# Fitting a nanobody to a patch of grease and acid

A surface that mixes oily and charged side chains poses an awkward problem: a binder must cover the first kind without stranding the second away from water. This site on a transmembrane secretion effector from Paenibacillus was such a surface, with aromatic and aliphatic residues beside an acidic stretch. All structures and outcomes here were computed, not measured in the lab.

Target: MSRIIFVEYRIDPAQREKYLRLIQAKLASYSNVVLYEGTDQPNVFVEQYMGTTPEDYVTMKRIRLNEESDWDEVTDCIPGGRTKLHIWEFESK

Starting nanobody: QVQLVESGGGLVQAGGSLRLSCAASGSTSDISQMGWYRQAPGKQRELVAAINLLSIINYADSVKGRFTLSRDNAKNTVYLQMNSLKPEDTAVYYCNVKARYDYWGQGTQVTVSS

Co-folded model of the target and the binder:
């Protein structure tokens, strides 16, 4: 059984260059992530983490949604902030 | 606030071993990364090893296979086991914790003599 975490949001176009530098630096330490941008939805991004555990999902939600953290610099690029940052876990069938 | 308590370090002959520890206390629920950086005289501070919020450990290429980072989650403590030490490992080693703020230890000197 395998699991993935999706983190999905839209980036303020005025902050796109800043966002791309920040997210690239954040994701550099994750060997299990791919960053996607919508082909028909510019500035909509998905972080897809693969091979994750249920504990990883709880931790990701705590750090990204519920705590002030060093990830806030990424979230600050999202119009509306954390309320527009969406996180889901999926498991293989 | 996060407080960091570093221990370990010192003088060792080439081929020897040292173990560093860093305990984080205070408001630790927002910690997203813990690890070690080092800075040799005249050089920039560089990552040695760090563990991120998904428990993935990243090592500098120069220390892979010789250094091992581990974490005790109950104590919010990371350990750096440094084996097969070389003179080029000589540096001040800094504990780093990334949370709401970026926290740094005071640094501990590691000196590897030939």

Numbering runs sequentially along each chain rather than by an antibody scheme, and residues are the nanobody's unless assigned to the target. Each mutant was built on, and compared with, the best design so far: the working design.

## CDR2 and the hydrophobic patch

I56S shortened an isoleucine that rested against target Tyr30. Predicted affinity fell sharply. No reliable binding pose emerged, perhaps because serine was too short to cover the ring.

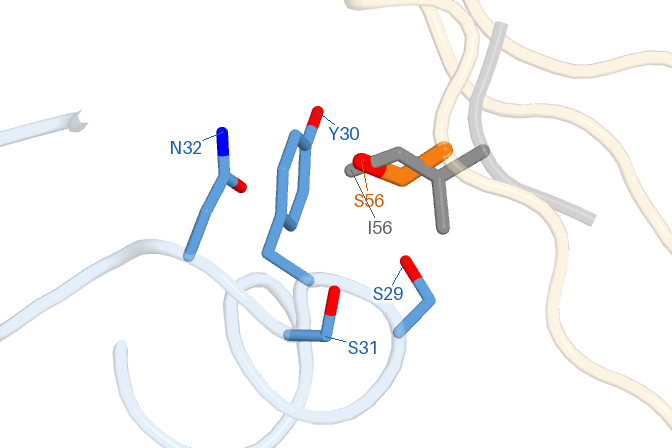
I56S near target Ser29, Tyr30, Ser31 and Asn32, with the old side chain gray, the new one orange and the target's residues blue. In every panel, a dashed line is a polar contact in that particular model; the text counts only contacts that most of the models share.

L54I rearranged a leucine that touched target Tyr30, Tyr49, Asp56 and Met60. Following this mutation, predicted binding was reduced. Isoleucine missed target Met60, while Asn52 lost a hydrogen bond to target Ser29 and Leu53 lost touch with target Tyr30. Branching nearer the backbone probably spoiled the fit.

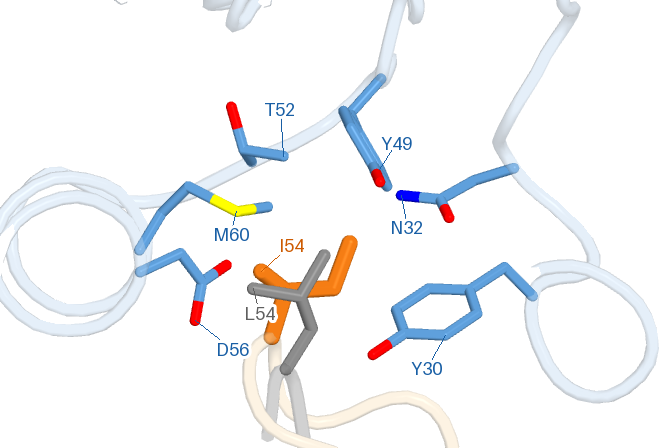
L54I with target Tyr30, Tyr49, Asp56 and Met60.

L53D put an acid where leucine had nestled among target Tyr30, Thr59, Met60, Ile63 and Trp71. In the model, it seemed unfavorable to binding. Aspartate hydrogen-bonded to target Tyr30, but its only other contact was target Ile63, and two hydrogen bonds elsewhere disappeared. The new bond likely could not pay for putting a charge in an oily hollow.

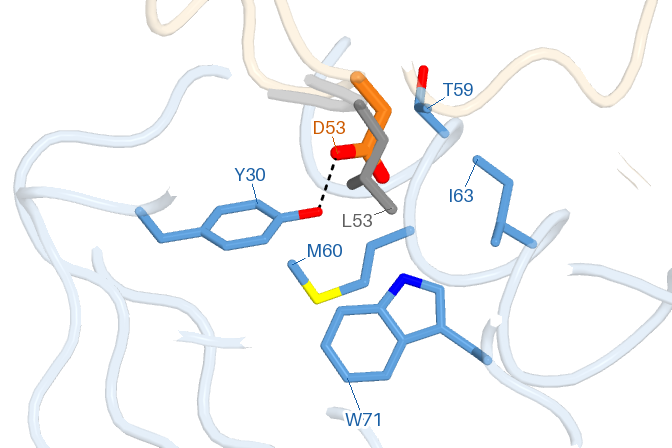
L53D amid target Tyr30, Thr59, Met60, Ile63 and Trp71.

## CDR1 and the acidic loop

D30M replaced an aspartate lying against target Glu67. This mutant was expected to bind more tightly than the working design, and took its place. Methionine reached target Arg62, Ile63, Asn66, Glu68 and Ser69. Arg100 gained a backbone hydrogen bond with target Glu68, though Ser29 lost its bond to target Glu67. Either the broader packing or relief from charge repulsion could have helped.

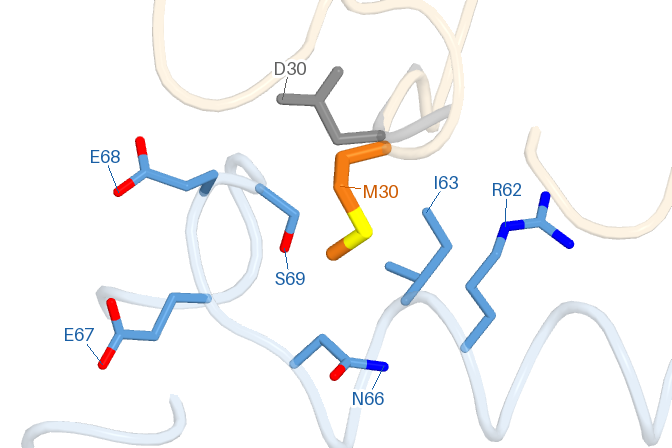
D30M beside target Arg62, Ile63 and the Asn66 to Ser69 stretch.

M30T swapped that wide-reaching methionine for a short, branched residue. Predicted affinity stayed about level, and Met30 was kept. Threonine touched only target Glu67; Ser29 recovered its bond and Arg100 lost its new one. Broad packing thus looked dispensable, pointing to charge removal as the earlier benefit.

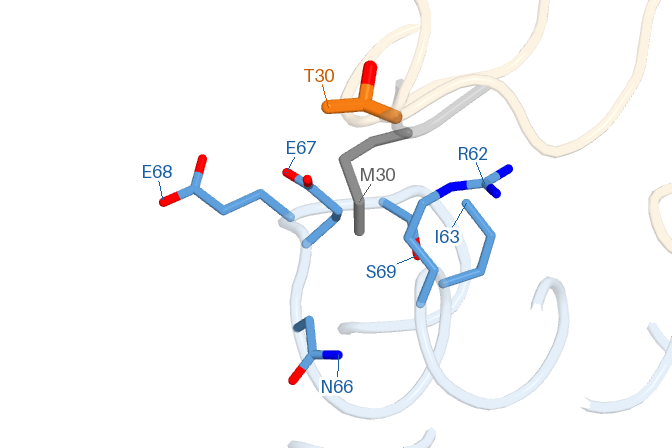
M30T beside target Arg62, Ile63 and the Asn66 to Ser69 stretch.

## Across CDR2 and CDR3

L54K introduced a charge where leucine met target Tyr30, Tyr49, Asp56 and Met60. Following the mutation, modelled binding was greatly reduced. No convincing pose was found. Despite the nearby acid, these largely oily surroundings probably could not accommodate lysine's charged tip.

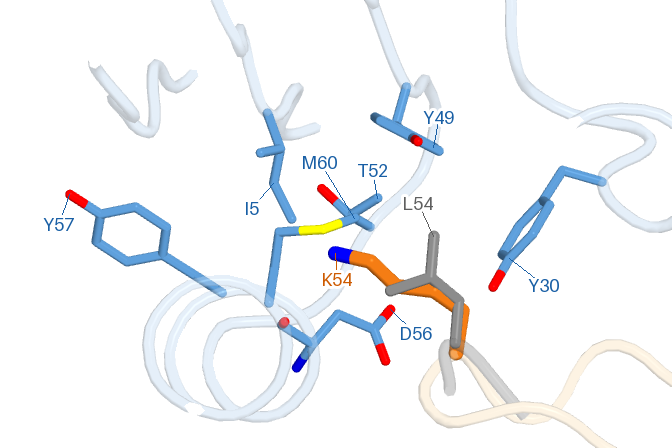
L54K laid onto the earlier design's pose, near target Tyr30, Tyr49, Asp56 and Met60.

A99L enlarged a CDR3 alanine whose backbone hydrogen-bonded to that of target Asp70. It seemed inconsequential for predicted binding and was not adopted. The bond survived, Arg100 gained a salt bridge to target Asp72, and Met30 lost contact with target Glu68. Leucine's side chain apparently found nothing to grip.

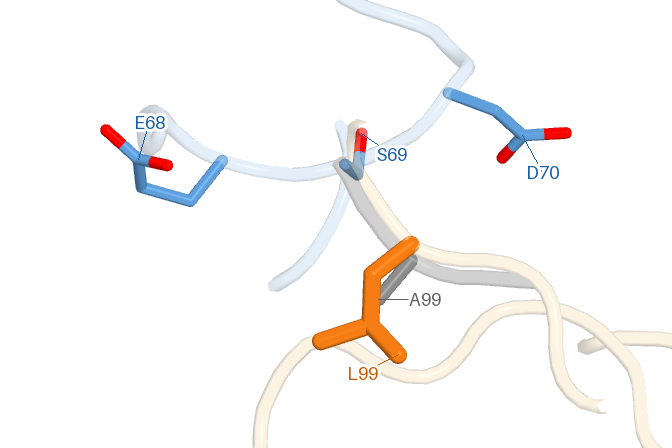
A99L near target Glu68, Ser69 and Asp70.

I56Q placed an amide where isoleucine leaned on target Tyr30. The mutant was expected to bind about as well as the working design, so Ile56 stayed. Glutamine kept the ring contact and hydrogen-bonded to target Asn32 and the backbone of target Ser31. Asn52 lost a bond to target Ser29, possibly cancelling the gain.

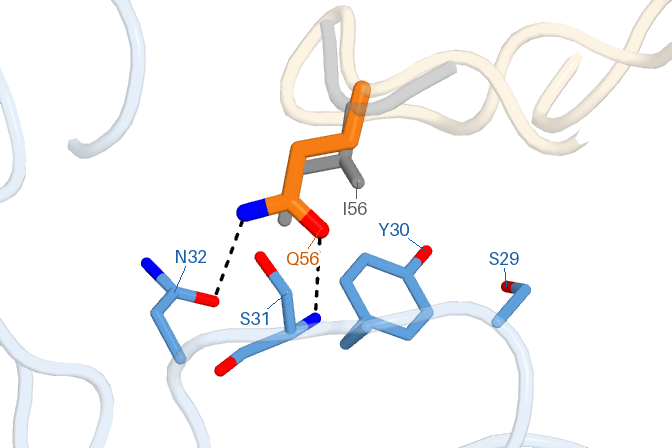
I56Q with target Ser29, Tyr30, Ser31 and Asn32.

I56D set a carboxylate in that same spot beside target Tyr30. Predicted affinity dropped steeply. As with serine, the model offered no dependable pose. Since glutamine had been tolerated, short reach, compounded here by charge, was a likelier culprit than polarity alone.

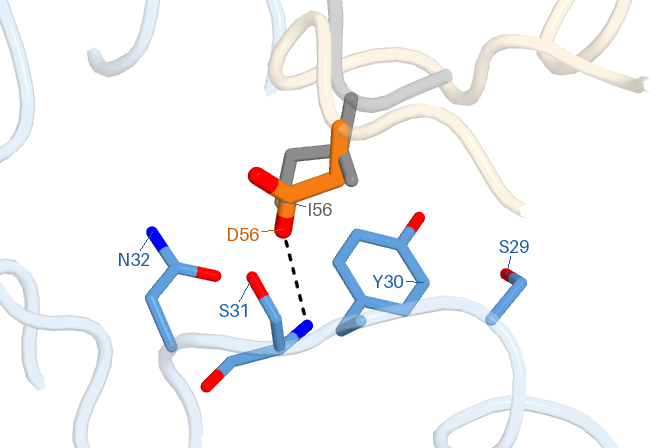
I56D near target Ser29, Tyr30, Ser31 and Asn32.

## CDR1 and the neighboring helices

M30S trimmed the methionine spanning target Arg62, Ile63, Asn66, Glu68 and Ser69. Following this mutation, predicted binding was enhanced, and Ser30 entered the working design. Serine merely grazed the target. Ser29 regained its bond to target Glu67, while Arg100 lost its backbone bond to target Glu68. Threonine had made the same trade, so the contacts did not explain serine's advantage.

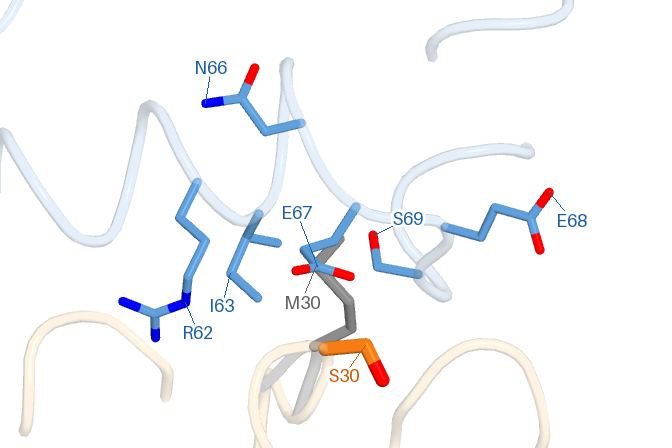
M30S beside target Ile63, Glu67, Glu68 and Ser69.

S32G removed a serine side chain that hydrogen-bonded to target Asp70. The model suggested this was unfavorable to binding. Glycine hardly reached the acid, and although Lys98 now lay against it, that apparently did not replace a well-placed hydroxyl.

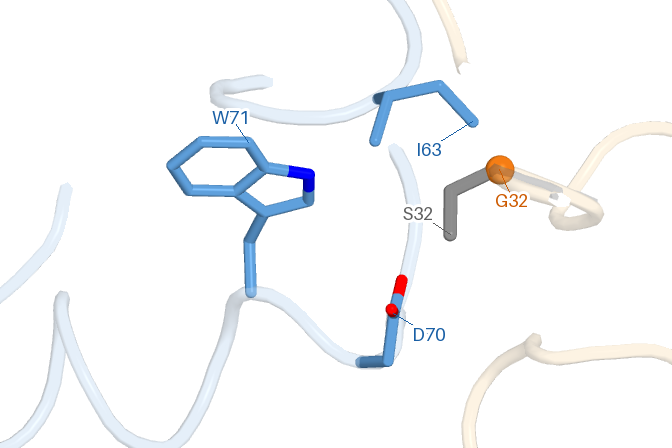
S32G near target Ile63, Asp70 and Trp71.

L53M offered a longer, unbranched chain to leucine's partners, target Tyr30, Thr59, Met60, Ile63 and Trp71. The mutant was expected to bind more strongly and became the working design. Its partners were unchanged, so they did not explain the gain, though flexible methionine may have filled the hollow more snugly.

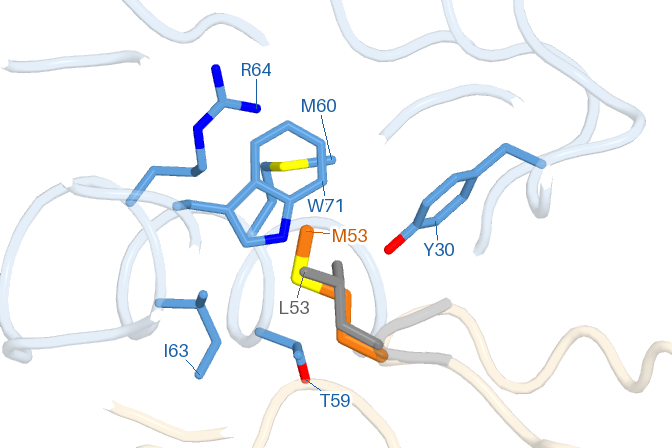
L53M amid target Tyr30, Thr59, Met60, Ile63 and Trp71.

S29G altered a serine that hydrogen-bonded to target Glu67 and, through its backbone, to target Arg62. Predicted affinity went down. Glycine made neither bond and only brushed target Glu68. Ser30 took over bonding to target Glu67, but Met53 lost target Thr59, suggesting that Ser29 had helped seat the loops.

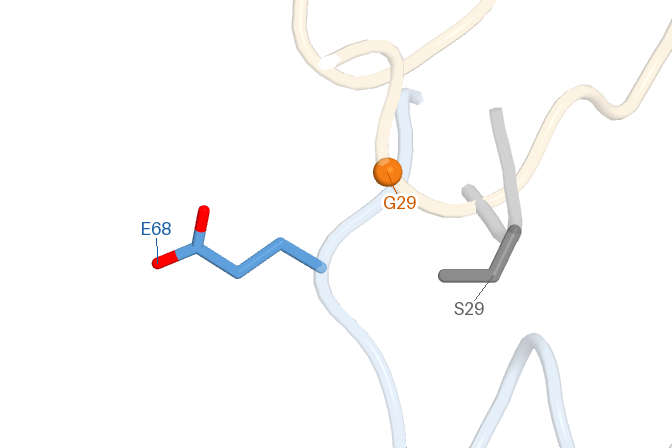
S29G near target Glu68, with the old binder laid onto the new pose.

## The loops around target Tyr30 and Asp70

I56Q again replaced the isoleucine against target Tyr30, now alongside Ser30 and Met53. Predicted binding was essentially unaltered, and Ile56 remained. Glutamine once more held the ring and bonded to target Ser31 and Asn32 while Asn52 lost a bond, seemingly the same even exchange.

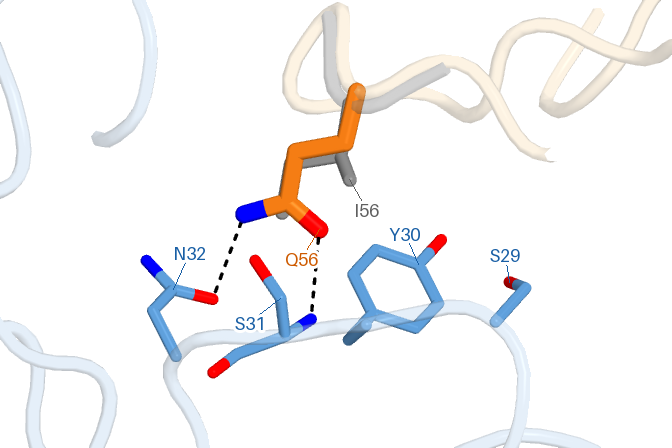
I56Q with target Ser29, Tyr30, Ser31 and Asn32.

L54G stripped away the side chain contacting target Tyr30, Tyr49, Asp56 and Met60. In the model, it seemed highly unfavorable to binding. Glycine only skimmed target Asp56 and Thr59, and Met53 lost the latter. New hydrogen bonds from Gln33 and Ser55 apparently could not make up for leucine's missing bulk.

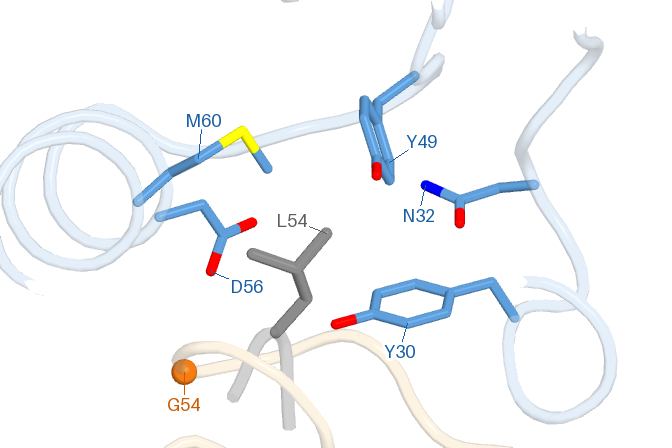
L54G with target Tyr30, Tyr49, Asp56 and Met60.

A99Y put a ring on the residue paired, backbone to backbone, with target Asp70. The mutant was expected to bind less tightly than the working design. That pairing persisted, and Ser30 even gained bonds to target Glu67 and Glu68, leaving the loss unexplained by the contacts.

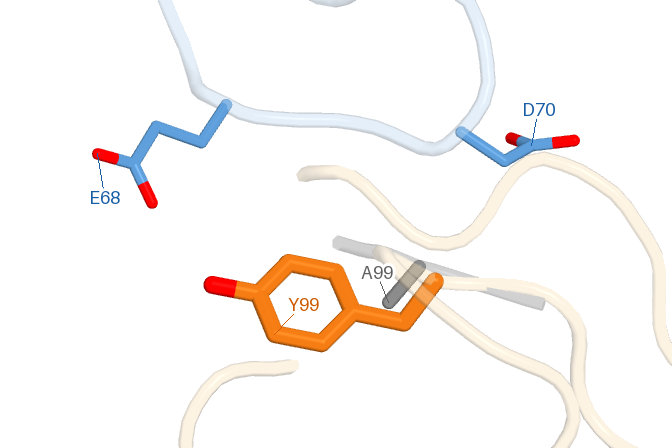
A99Y near target Glu68 and Asp70.

N52I replaced an asparagine that touched target Tyr30 and hydrogen-bonded to both the backbone and side chain of target Ser29. Predicted affinity plunged. Isoleucine touched both residues but could form neither bond, and Asn58 no longer rested against target Ser29. This position probably needed the amide's hydrogen bonding.

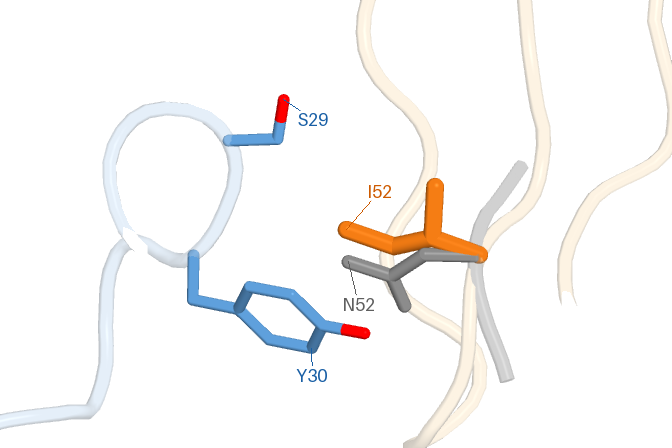
N52I with target Ser29 and Tyr30.

## The whole interface

The best design carried D30S/L53M. Its modelled interface was confident, and its predicted binding was far better than the starting nanobody's.

Final nanobody: QVQLVESGGGLVQAGGSLRLSCAASGSTSSISQMGWYRQAPGKQRELVAAINMLSIINYADSVKGRFTLSRDNAKNTVYLQMNSLKPEDTAVYYCNVKARYDYWGQGTQVTVSS

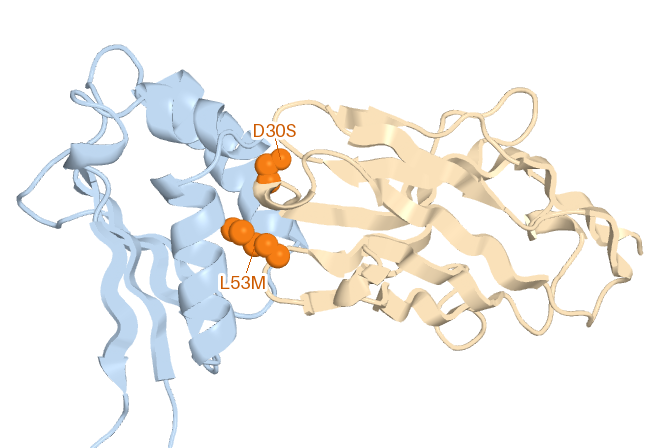
The final complex, with the target pale blue, the nanobody pale orange and the side chains that differ from the start as orange spheres.

The predictions favored a hydrophobic CDR2 around target Tyr30: methionine at 53, leucine at 54, and an uncharged residue long enough to reach the ring at 56, either isoleucine or glutamine. Beside that core, they favored keeping the hydrogen bonds of Asn52 to target Ser29, of Ser29 to target Arg62 and Glu67, and of Ser32 to target Asp70. Position 30 did best with small, neutral serine. Position 99 bound through its backbone and accepted alanine or leucine. Asn58 and Arg100 also held the target but were never varied.

The predictions argued against acids at 30, 53 and 56, serine at 56, lysine or isoleucine at 54, and tyrosine at 99. They also disfavored glycine at 29, 32 or 54, and trading the amide of Asn52 for a hydrophobic side chain.